# Substitutions in a minibinder against a Holliday junction resolvase

The target is a Holliday junction resolvase, or possibly one domain of it: MKEPKSYRCKPKRPNPFAEGKDTSKTRHGLKSEKRVADKLGARLTIGSGAKDGQKSDATLNTDHYNFRIECKATKNASFSLKHDILEKIRREALDTGRTPVLTISFTNELGEAKQGGDYAVIPMWLFNEVFCDVT

The starting design is a 78-residue minibinder: QRYVPVFIPFPNGSVLPQSMPEEPSPRQLNAILDRLERAERRAARGLPVGEAPEELTPEEIQRGRDMMARLRALRAAQ

This is the structural model for those sequences.
């Protein structure tokens, strides 16, 4: 008995013929991430995995520190910071020997950054090392 | 340029993660050693000097020791 091979289902590949406008919230997040990366002088690399379509890796190498930066943005008046997310960011940075940074950007209804709306969340040890214990 | 993760151990049990370029320029070498030597002074005072993974293997610890010695030798040869 032989079954037709033509019915094997494959995951849908990106459609190169898609001509529609990009209006997704995922695209808004990418625009904010690019803006923040540019502001910091960080290198932004889009992952190849296509998970949620938007996995990215922002890195910044300075003379003394090599950072891995996770960028988050919200149009809301608040941002929920869960410990599980910080743990994940920390682990991903340390796996490459880097120092973790989370950025949080508060935007207006148009997706533009509010004045003074960009914040960095860094480990306490880094804050202490750079700002508190200068010798 | 490619970077390799290294974890530098200190005698007080602290560990400093360092993303090491495969072929450090003289500027990179000096900056990395400056950071690591400052971390040694902090560790000698009992202060935190970074964040380590929960547990390092003996191989990872030895690799960090070897890297510190290698960086010092490279600086001394410049």
């Amino acid at each position: 008995m032989k079954e037709p091979k033509s019915y094997r289902c494959k995951p849908k590949r990106p459609n190169p013929f898609a001509e529609g406008k990009d209006t997704s919230k995922t695209r808004h997040g990418l625009k904010s991430e690019k803006r923040v990366a540019d502001k910091l002088g960080a290198r932004l690399t889009i992952g190849s995995g296509a998970k949620d379509g938007q996995k990215s890796d922002a890195t910044l190498n300075t003379d003394h520190y090599n950072f891995r930066i996770e960028c988050k943005a919200t149009k809301n008046a608040s941002f929920s910071l869960k410990h599980d997310i910080l743990e994940k960011i920390r682990r991903e940075a340390l796996d490459t020997g880097r120092t973790p940074v989370l950025t949080i950007s508060f935007t207006n209804e148009l997706g533009e950054a509010k004045q003074g709306g960009d914040y960095a969340v860094i480990p306490m040890w880094l804050f202490n090392e750079v700002f508190c214990d200068v010798t | 340029q490619r970077y390799v993760p290294v974890f530098i151990p200190f005698p007080n049990g602290s560990v400093l993660p360092q993303s090491m370029p495969e072929e450090p320029s003289p500027r990179q070498l000096n900056a990395i050693l400056d950071r690591l030597e400052r971390a040694e002074r902090r560790a000698a005072r009992g202060l935190p000097v970074g964040e380590a993974p929960e547990e390092l293997t003996p191989e990872e610890i030895q690799r960090g020791r070897d890297m510190m010695a290698r960086l010092r030798a490279l600086r001394a040869a410049q």

The site on the target includes a helical stretch with Arg90, Leu94 and Thr96, the loop at Gly97, and a strand bearing Thr99 and Pro100. It also takes in the segment from Asn61 to Asn66 and the region from Trp125 to Asp133. The binder meets these with two strands, its first helix and a loop.

All structures and outcomes here are computed from models of the interface, and none is measured. Each round modifies the incumbent, the best design so far, and is compared with it.

## Round 1: I32M

Ile32, in the binder's first helix, only grazes the target's Asp63. Replacing it with methionine leaves the modelled interface about as good as before, and the starting design stays. Met32 finds no consistent partner, suggesting that this position matters little to the interface.

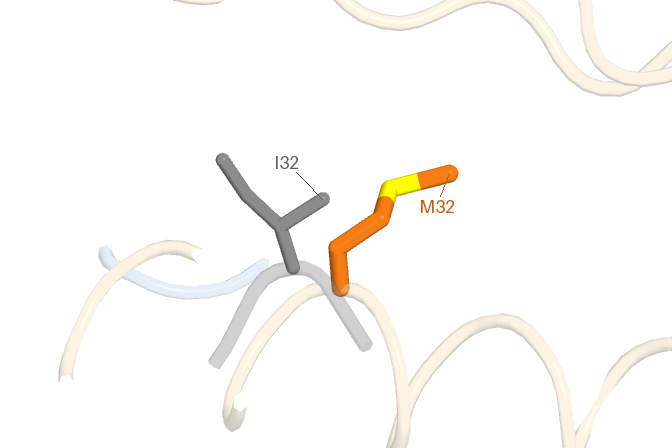
I32M, with no target residue near enough to draw; close-ups show the old side chain in gray, the new one in orange and target residues in blue. The close-ups each come from a single predicted structure, whose polar contacts are dashed; some don't hold up in repeat predictions, and the text doesn't count them.

## Round 2: S19M

Ser19, on the binder's second strand, rests against the target's Asn66 and shares a backbone hydrogen bond with Gly97. Methionine here is disfavored by the calculation. The variant cannot be placed reliably on the target, so its contacts are unknown. A long side chain may not fit where the backbones approach so closely.

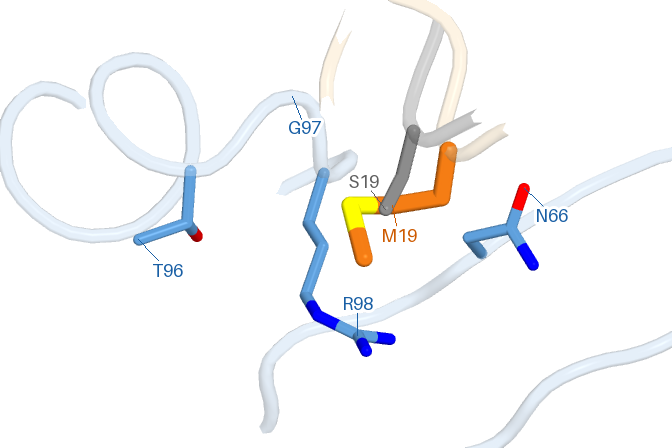
S19M with the target's Asn66, Thr96, Gly97 and Arg98.

## Round 3: R35Y + R42H

Both arginines lie in the binder's first helix. Arg35 hydrogen bonds to the backbone of the target's His64 and lies against His64 and Tyr65, while Arg42 touches Glu129 and forms a salt bridge with Asp133. With both replaced, the modelled interface deteriorates, and no dependable pose emerges. Losing long, positive side chains near acidic residues is a plausible cause, though neither substitution can be singled out.

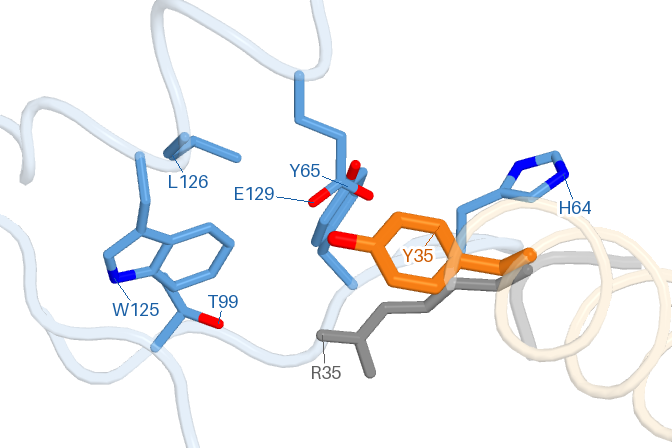
R35Y, laid onto the earlier design's pose, with the target's His64, Tyr65, Trp125 and Glu129.

## Round 4: P48G

The binder's loop residue Pro48 sits against the target's Trp125. Glycine in its place is predicted to impair binding, and the binder's position becomes uncertain. Glycine offers the indole ring no side chain and may also loosen the loop.

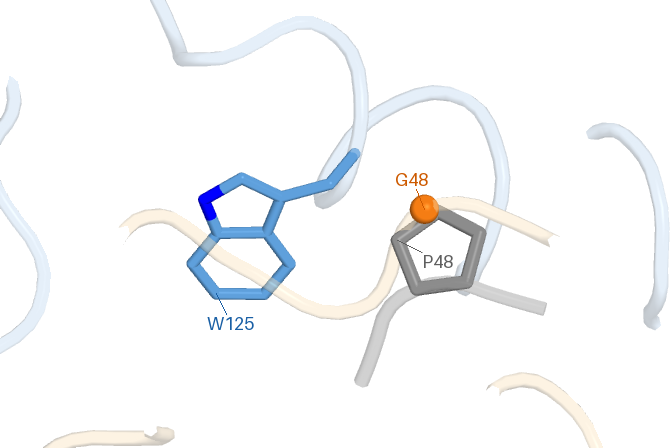
P48G with the target's Trp125.

## Round 5: L47F + E54D

In the same binder loop, Leu47 brushes the target's Asp133, and Glu54 has no lasting target contact. The calculation disfavors this pair of substitutions and yields no trustworthy pose. The sparse original contacts do not explain why.

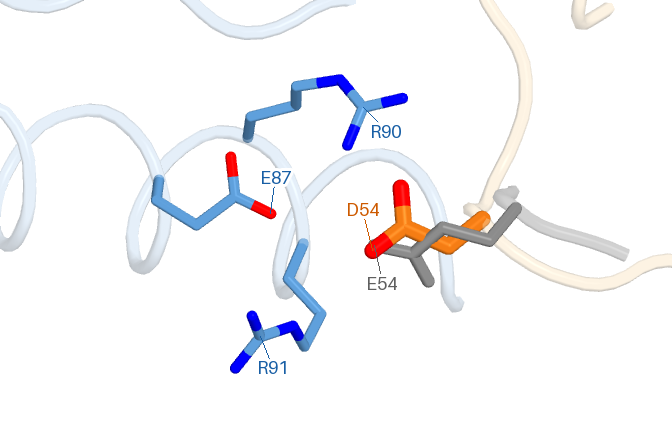
E54D with the target's Glu87, Arg90 and Arg91.

## Round 6: Q18H

Gln18, on the binder's second strand, lightly touches the target's Asn66 and Gly97. With histidine, the modelled interaction gets stronger, and Q18H is carried forward in a new incumbent.

His18 keeps those light contacts and also brushes the target's His64, while the binder's Arg35 gains a salt bridge with Glu129. The compact ring may suit this spot better than a flexible amide, but the direct contacts are too faint to say.

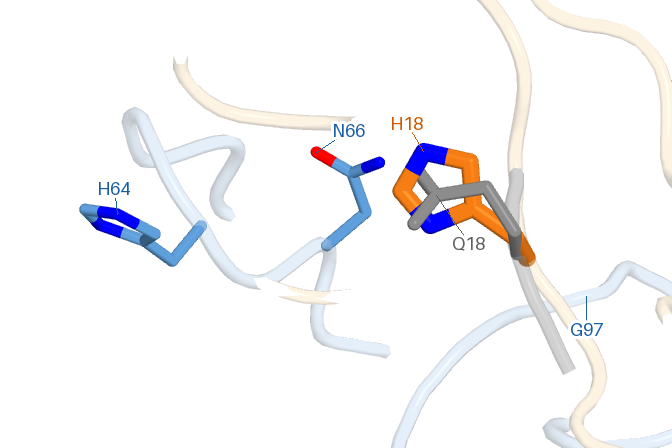
Q18H with the target's His64, Asn66 and Gly97.

## Round 7: E51I

Glu51, in the binder's loop, lies against the target's Arg90 and forms a salt bridge with it. The modelled interaction gets weaker with isoleucine, so the substitution is dropped.

Ile51 settles against the target's Leu94 and Trp125. The binder's Phe7, Leu16 and Pro17 also gain nonpolar contacts, while Tyr3, Arg42 and Pro48 lose some packing. The added hydrophobic contact apparently cannot repay the loss of the charge pair and these other contacts.

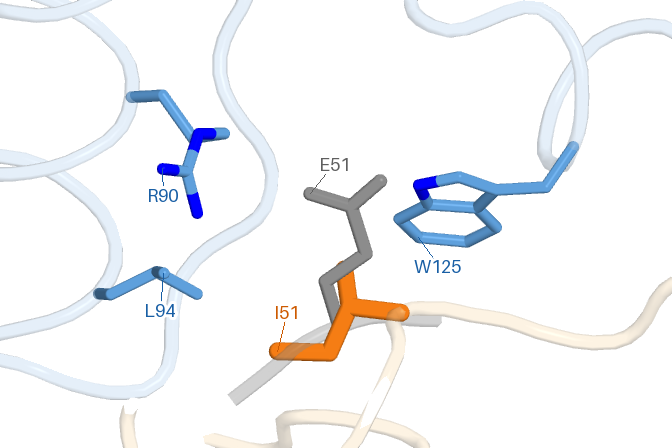
E51I with the target's Arg90, Leu94 and Trp125.

## Round 8: P17N + E40Q

Pro17, on the binder's second strand, nestles against the target's Leu94 and Gly97, whereas Glu40 in the first helix has no regular partner on the target. The modelled interface improves greatly, and both substitutions enter the incumbent.

Asn17 stays against Leu94 and hydrogen bonds to Thr99 and the Gly97 backbone, which proline's side chain cannot do. The binder's Phe7 now rests on Leu94 and Gly97, and His18 on His64, although the Arg35 salt bridge with Glu129 goes. Gln40 remains out of contact. Asn17 thus looks the likelier contributor, but this round cannot separate the two.

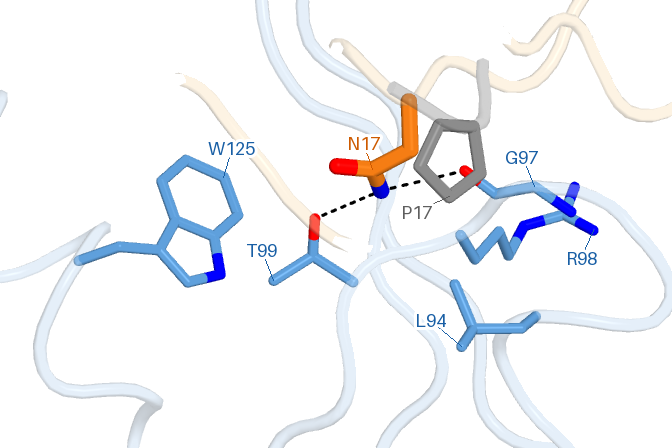
P17N with the target's Leu94, Gly97, Arg98, Thr99 and Trp125.

## Round 9: R35E + R42E

The binder's Arg35 still engages the target's His64 and Tyr65. Arg42 now hydrogen bonds to Asn128 and forms salt bridges with Glu129 and Asp133. Reversing both charges is predicted to impair binding severely, and no reliable pose is found. Repulsion from the target's acidic residues probably adds to the cost of the lost arginine contacts.

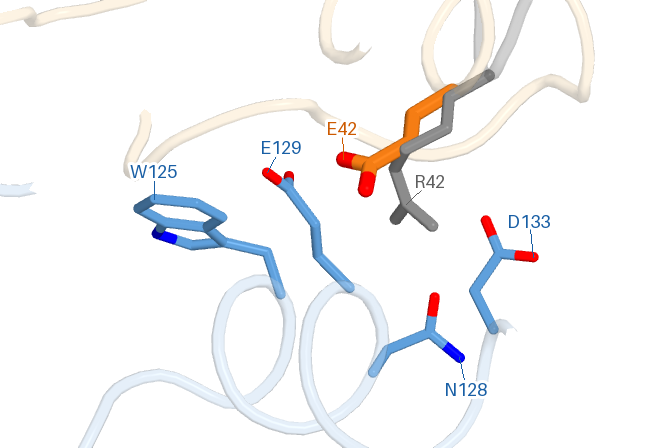
R42E, laid onto the earlier design's pose, with the target's Trp125, Asn128, Glu129 and Asp133.

## Round 10: N17F

The binder's Asn17 touches the target's Leu94 and hydrogen bonds to Thr99 and the Gly97 backbone. Phenylalanine is strongly disfavored by the calculation, which cannot settle on a placement. The ring has no way to make those hydrogen bonds and may be too bulky as well.

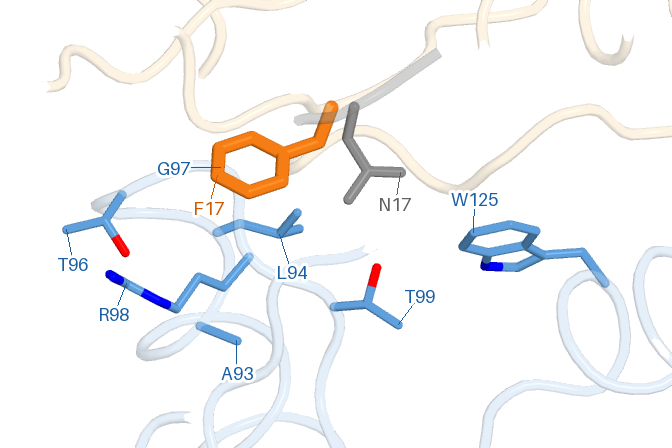
N17F, laid onto the earlier design's pose, with the target's Leu94, Gly97, Thr99 and Trp125.

## Round 11: N17P + R42F

This round restores proline at binder position 17, where asparagine bonds to the target's Gly97 and Thr99, and replaces Arg42, the partner of Asn128, Glu129 and Asp133. The modelled interface deteriorates sharply, leaving no credible pose. Each substitution removes polar contacts, and their shares of the loss are unknown.

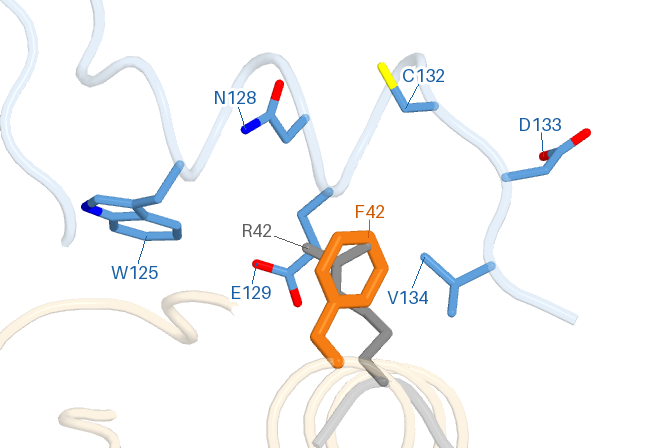
R42F with the target's Trp125, Asn128, Glu129 and Asp133.

## Round 12: E51I

This substitution returns in a changed setting. Besides its salt bridge with the target's Arg90, the binder's Glu51 now hydrogen bonds to Trp125 and fits against Leu94, Pro100 and Trp125. The modelled interaction gets much weaker, and this time the pose is uncertain too. The larger penalty may reflect how much more the glutamate does in this incumbent.

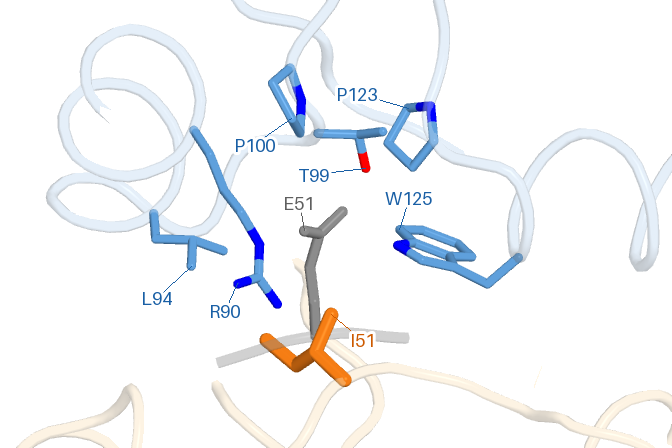
E51I with the target's Arg90, Leu94, Pro100 and Trp125.

## Round 13: N17A

Alanine trims away the amide that links the binder's Asn17 to the target's Gly97 and Thr99, beside Leu94. The calculation disfavors it heavily.

Ala17 merely rests on Gly97. The binder's Tyr3, His18 and Pro53 lose packing contacts, although Arg38 gains a salt bridge with Asp133. Since both small alanine and large phenylalanine fare poorly, the amide's hydrogen bonds probably matter more than size alone.

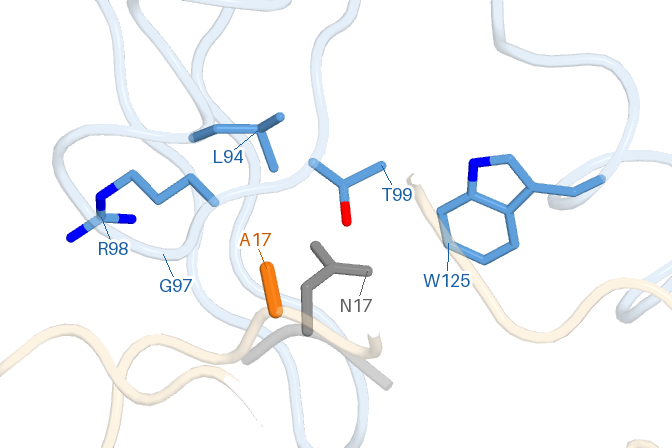
N17A with the target's Leu94, Gly97, Thr99 and Trp125.

## Round 14: F7M + E51Y

Phe7, on the binder's first strand, covers the target's Leu94 and Gly97, and Glu51 has polar links to Arg90 and Trp125. Together, these substitutions are predicted to impair binding greatly.

Met7 hardly reaches Leu94 and Gly97. Tyr51 lies against Arg90, Leu94 and Trp125 without the salt bridge or hydrogen bond. The binder's Asn17 also loses its hydrogen bonds, and His18 its backbone bond to Gly97. Either substitution could be behind this wider disruption.

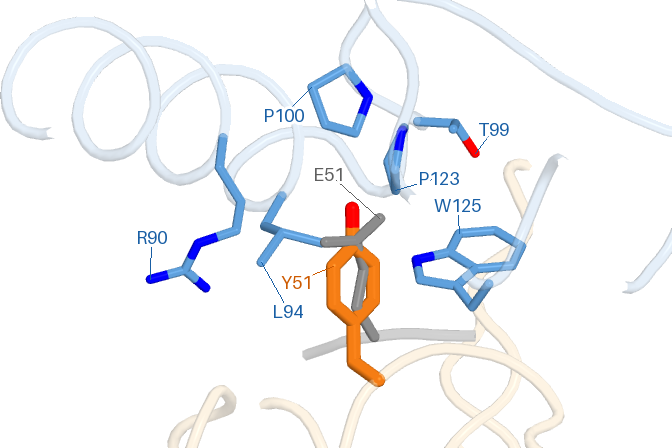
E51Y with the target's Arg90, Leu94, Pro100 and Trp125.

## Round 15: P48Q

The binder's Pro48, still against the target's Trp125, now becomes glutamine. This is favored by the calculation and joins the incumbent.

Gln48 keeps the contact with Trp125. The binder's His18 gains packing with Asn66 and Glu51 with Pro123, while Arg45 loses a hydrogen bond to Thr135. Taken with the glycine result, this suggests that the position needs a side chain against the indole more than it needs proline's rigidity.

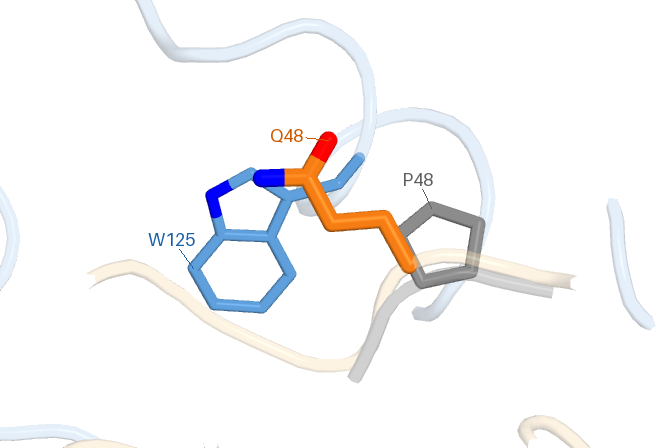
P48Q with the target's Trp125.

## Round 16: D34E

Asp34, in the binder's first helix, makes only glancing contact with the target's His64 in this incumbent. Lengthening it to glutamate leaves predicted binding essentially unchanged, so it is not kept. Glu34 does hydrogen bond to His64, but the bond may gain little over bonding to water.

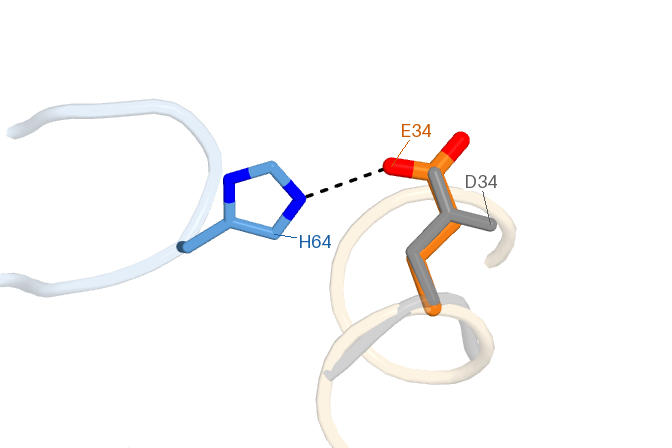
D34E with the target's His64.

## Round 17: D34E + A73E

The same substitution near the target's His64 is paired with one at Ala73, which lies in the binder's second helix without a stable target contact. The calculation shows no real preference, and the incumbent stands. Glu34 again bonds to His64, and Glu73 finds no partner, which fits a neutral result.

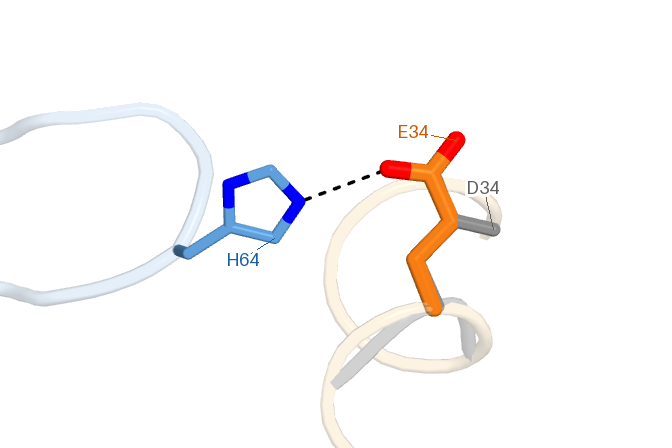
D34E with the target's His64.

## Round 18: F7H

The binder's Phe7, lying over the target's Leu94 and Gly97, is exchanged for a smaller, more polar ring. The modelled interface deteriorates markedly, and the substitution is not adopted.

His7 only skims Leu94. The binder's Asn17 loses its hydrogen bonds to Gly97 and Thr99, and His18 leaves Tyr65, while Ser19 gains a backbone bond with Gly97. Asn17 also lost its bonds in the variant containing Met7, so phenylalanine may help hold the second strand in position.

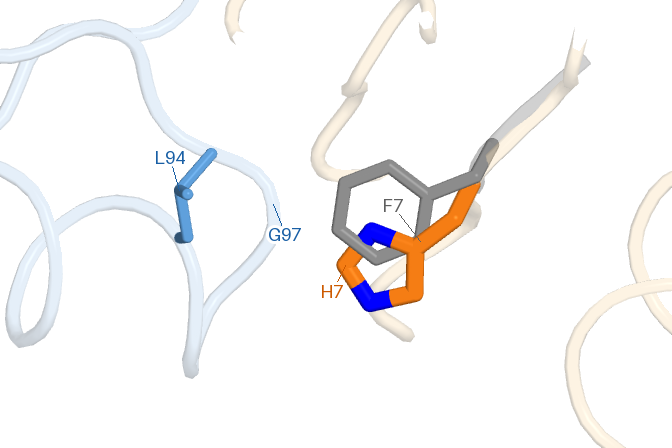
F7H with the target's Leu94 and Gly97.

## The final design

The best design overall comes from round 15 and carries P17N + Q18H + E40Q + P48Q: QRYVPVFIPFPNGSVLNHSMPEEPSPRQLNAILDRLERAQRRAARGLQVGEAPEELTPEEIQRGRDMMARLRALRAAQ

The calculation favors it by a wide margin over the starting design and predicts its interface with confidence.

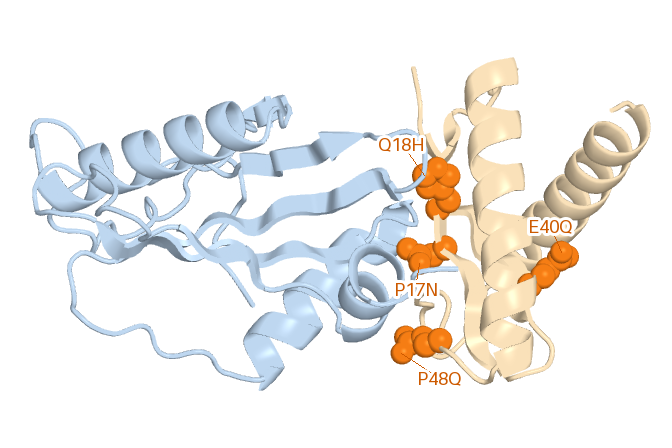
The whole final complex, with the target in pale blue, the binder in pale orange and side chains that differ from the start as orange spheres.

## What this target wants from a binder

Around the target's Leu94, Gly97 and Thr99, the predictions favor nonpolar cover beside well-placed hydrogen bonds. On the binder, that means phenylalanine at position 7 and asparagine at 17. Histidine at 18 and a small serine at 19 continue the contact toward Tyr65 and Asn66.

In the binder's loop, they favor glutamate at 51, pairing with the target's Arg90 and bonding to Trp125, and a side chain such as glutamine at 48 to lie against Trp125.

Along the first helix, the favored design presents arginines: Arg27 to the target's Asp63, Arg35 to His64 and Tyr65, and Arg38, Arg42 and Arg45 to the acidic patch at Glu129 and Asp133. Only Arg35 and Arg42 were varied, and never alone, so their individual importance is unresolved.

The predictions argue against trading polar contacts for nonpolar ones at binder positions 17 and 51, and against histidine at 7, methionine at 19, glycine at 48, or glutamates at both 35 and 42. The substitutions tried at 32, 34 and 73 make little computed difference.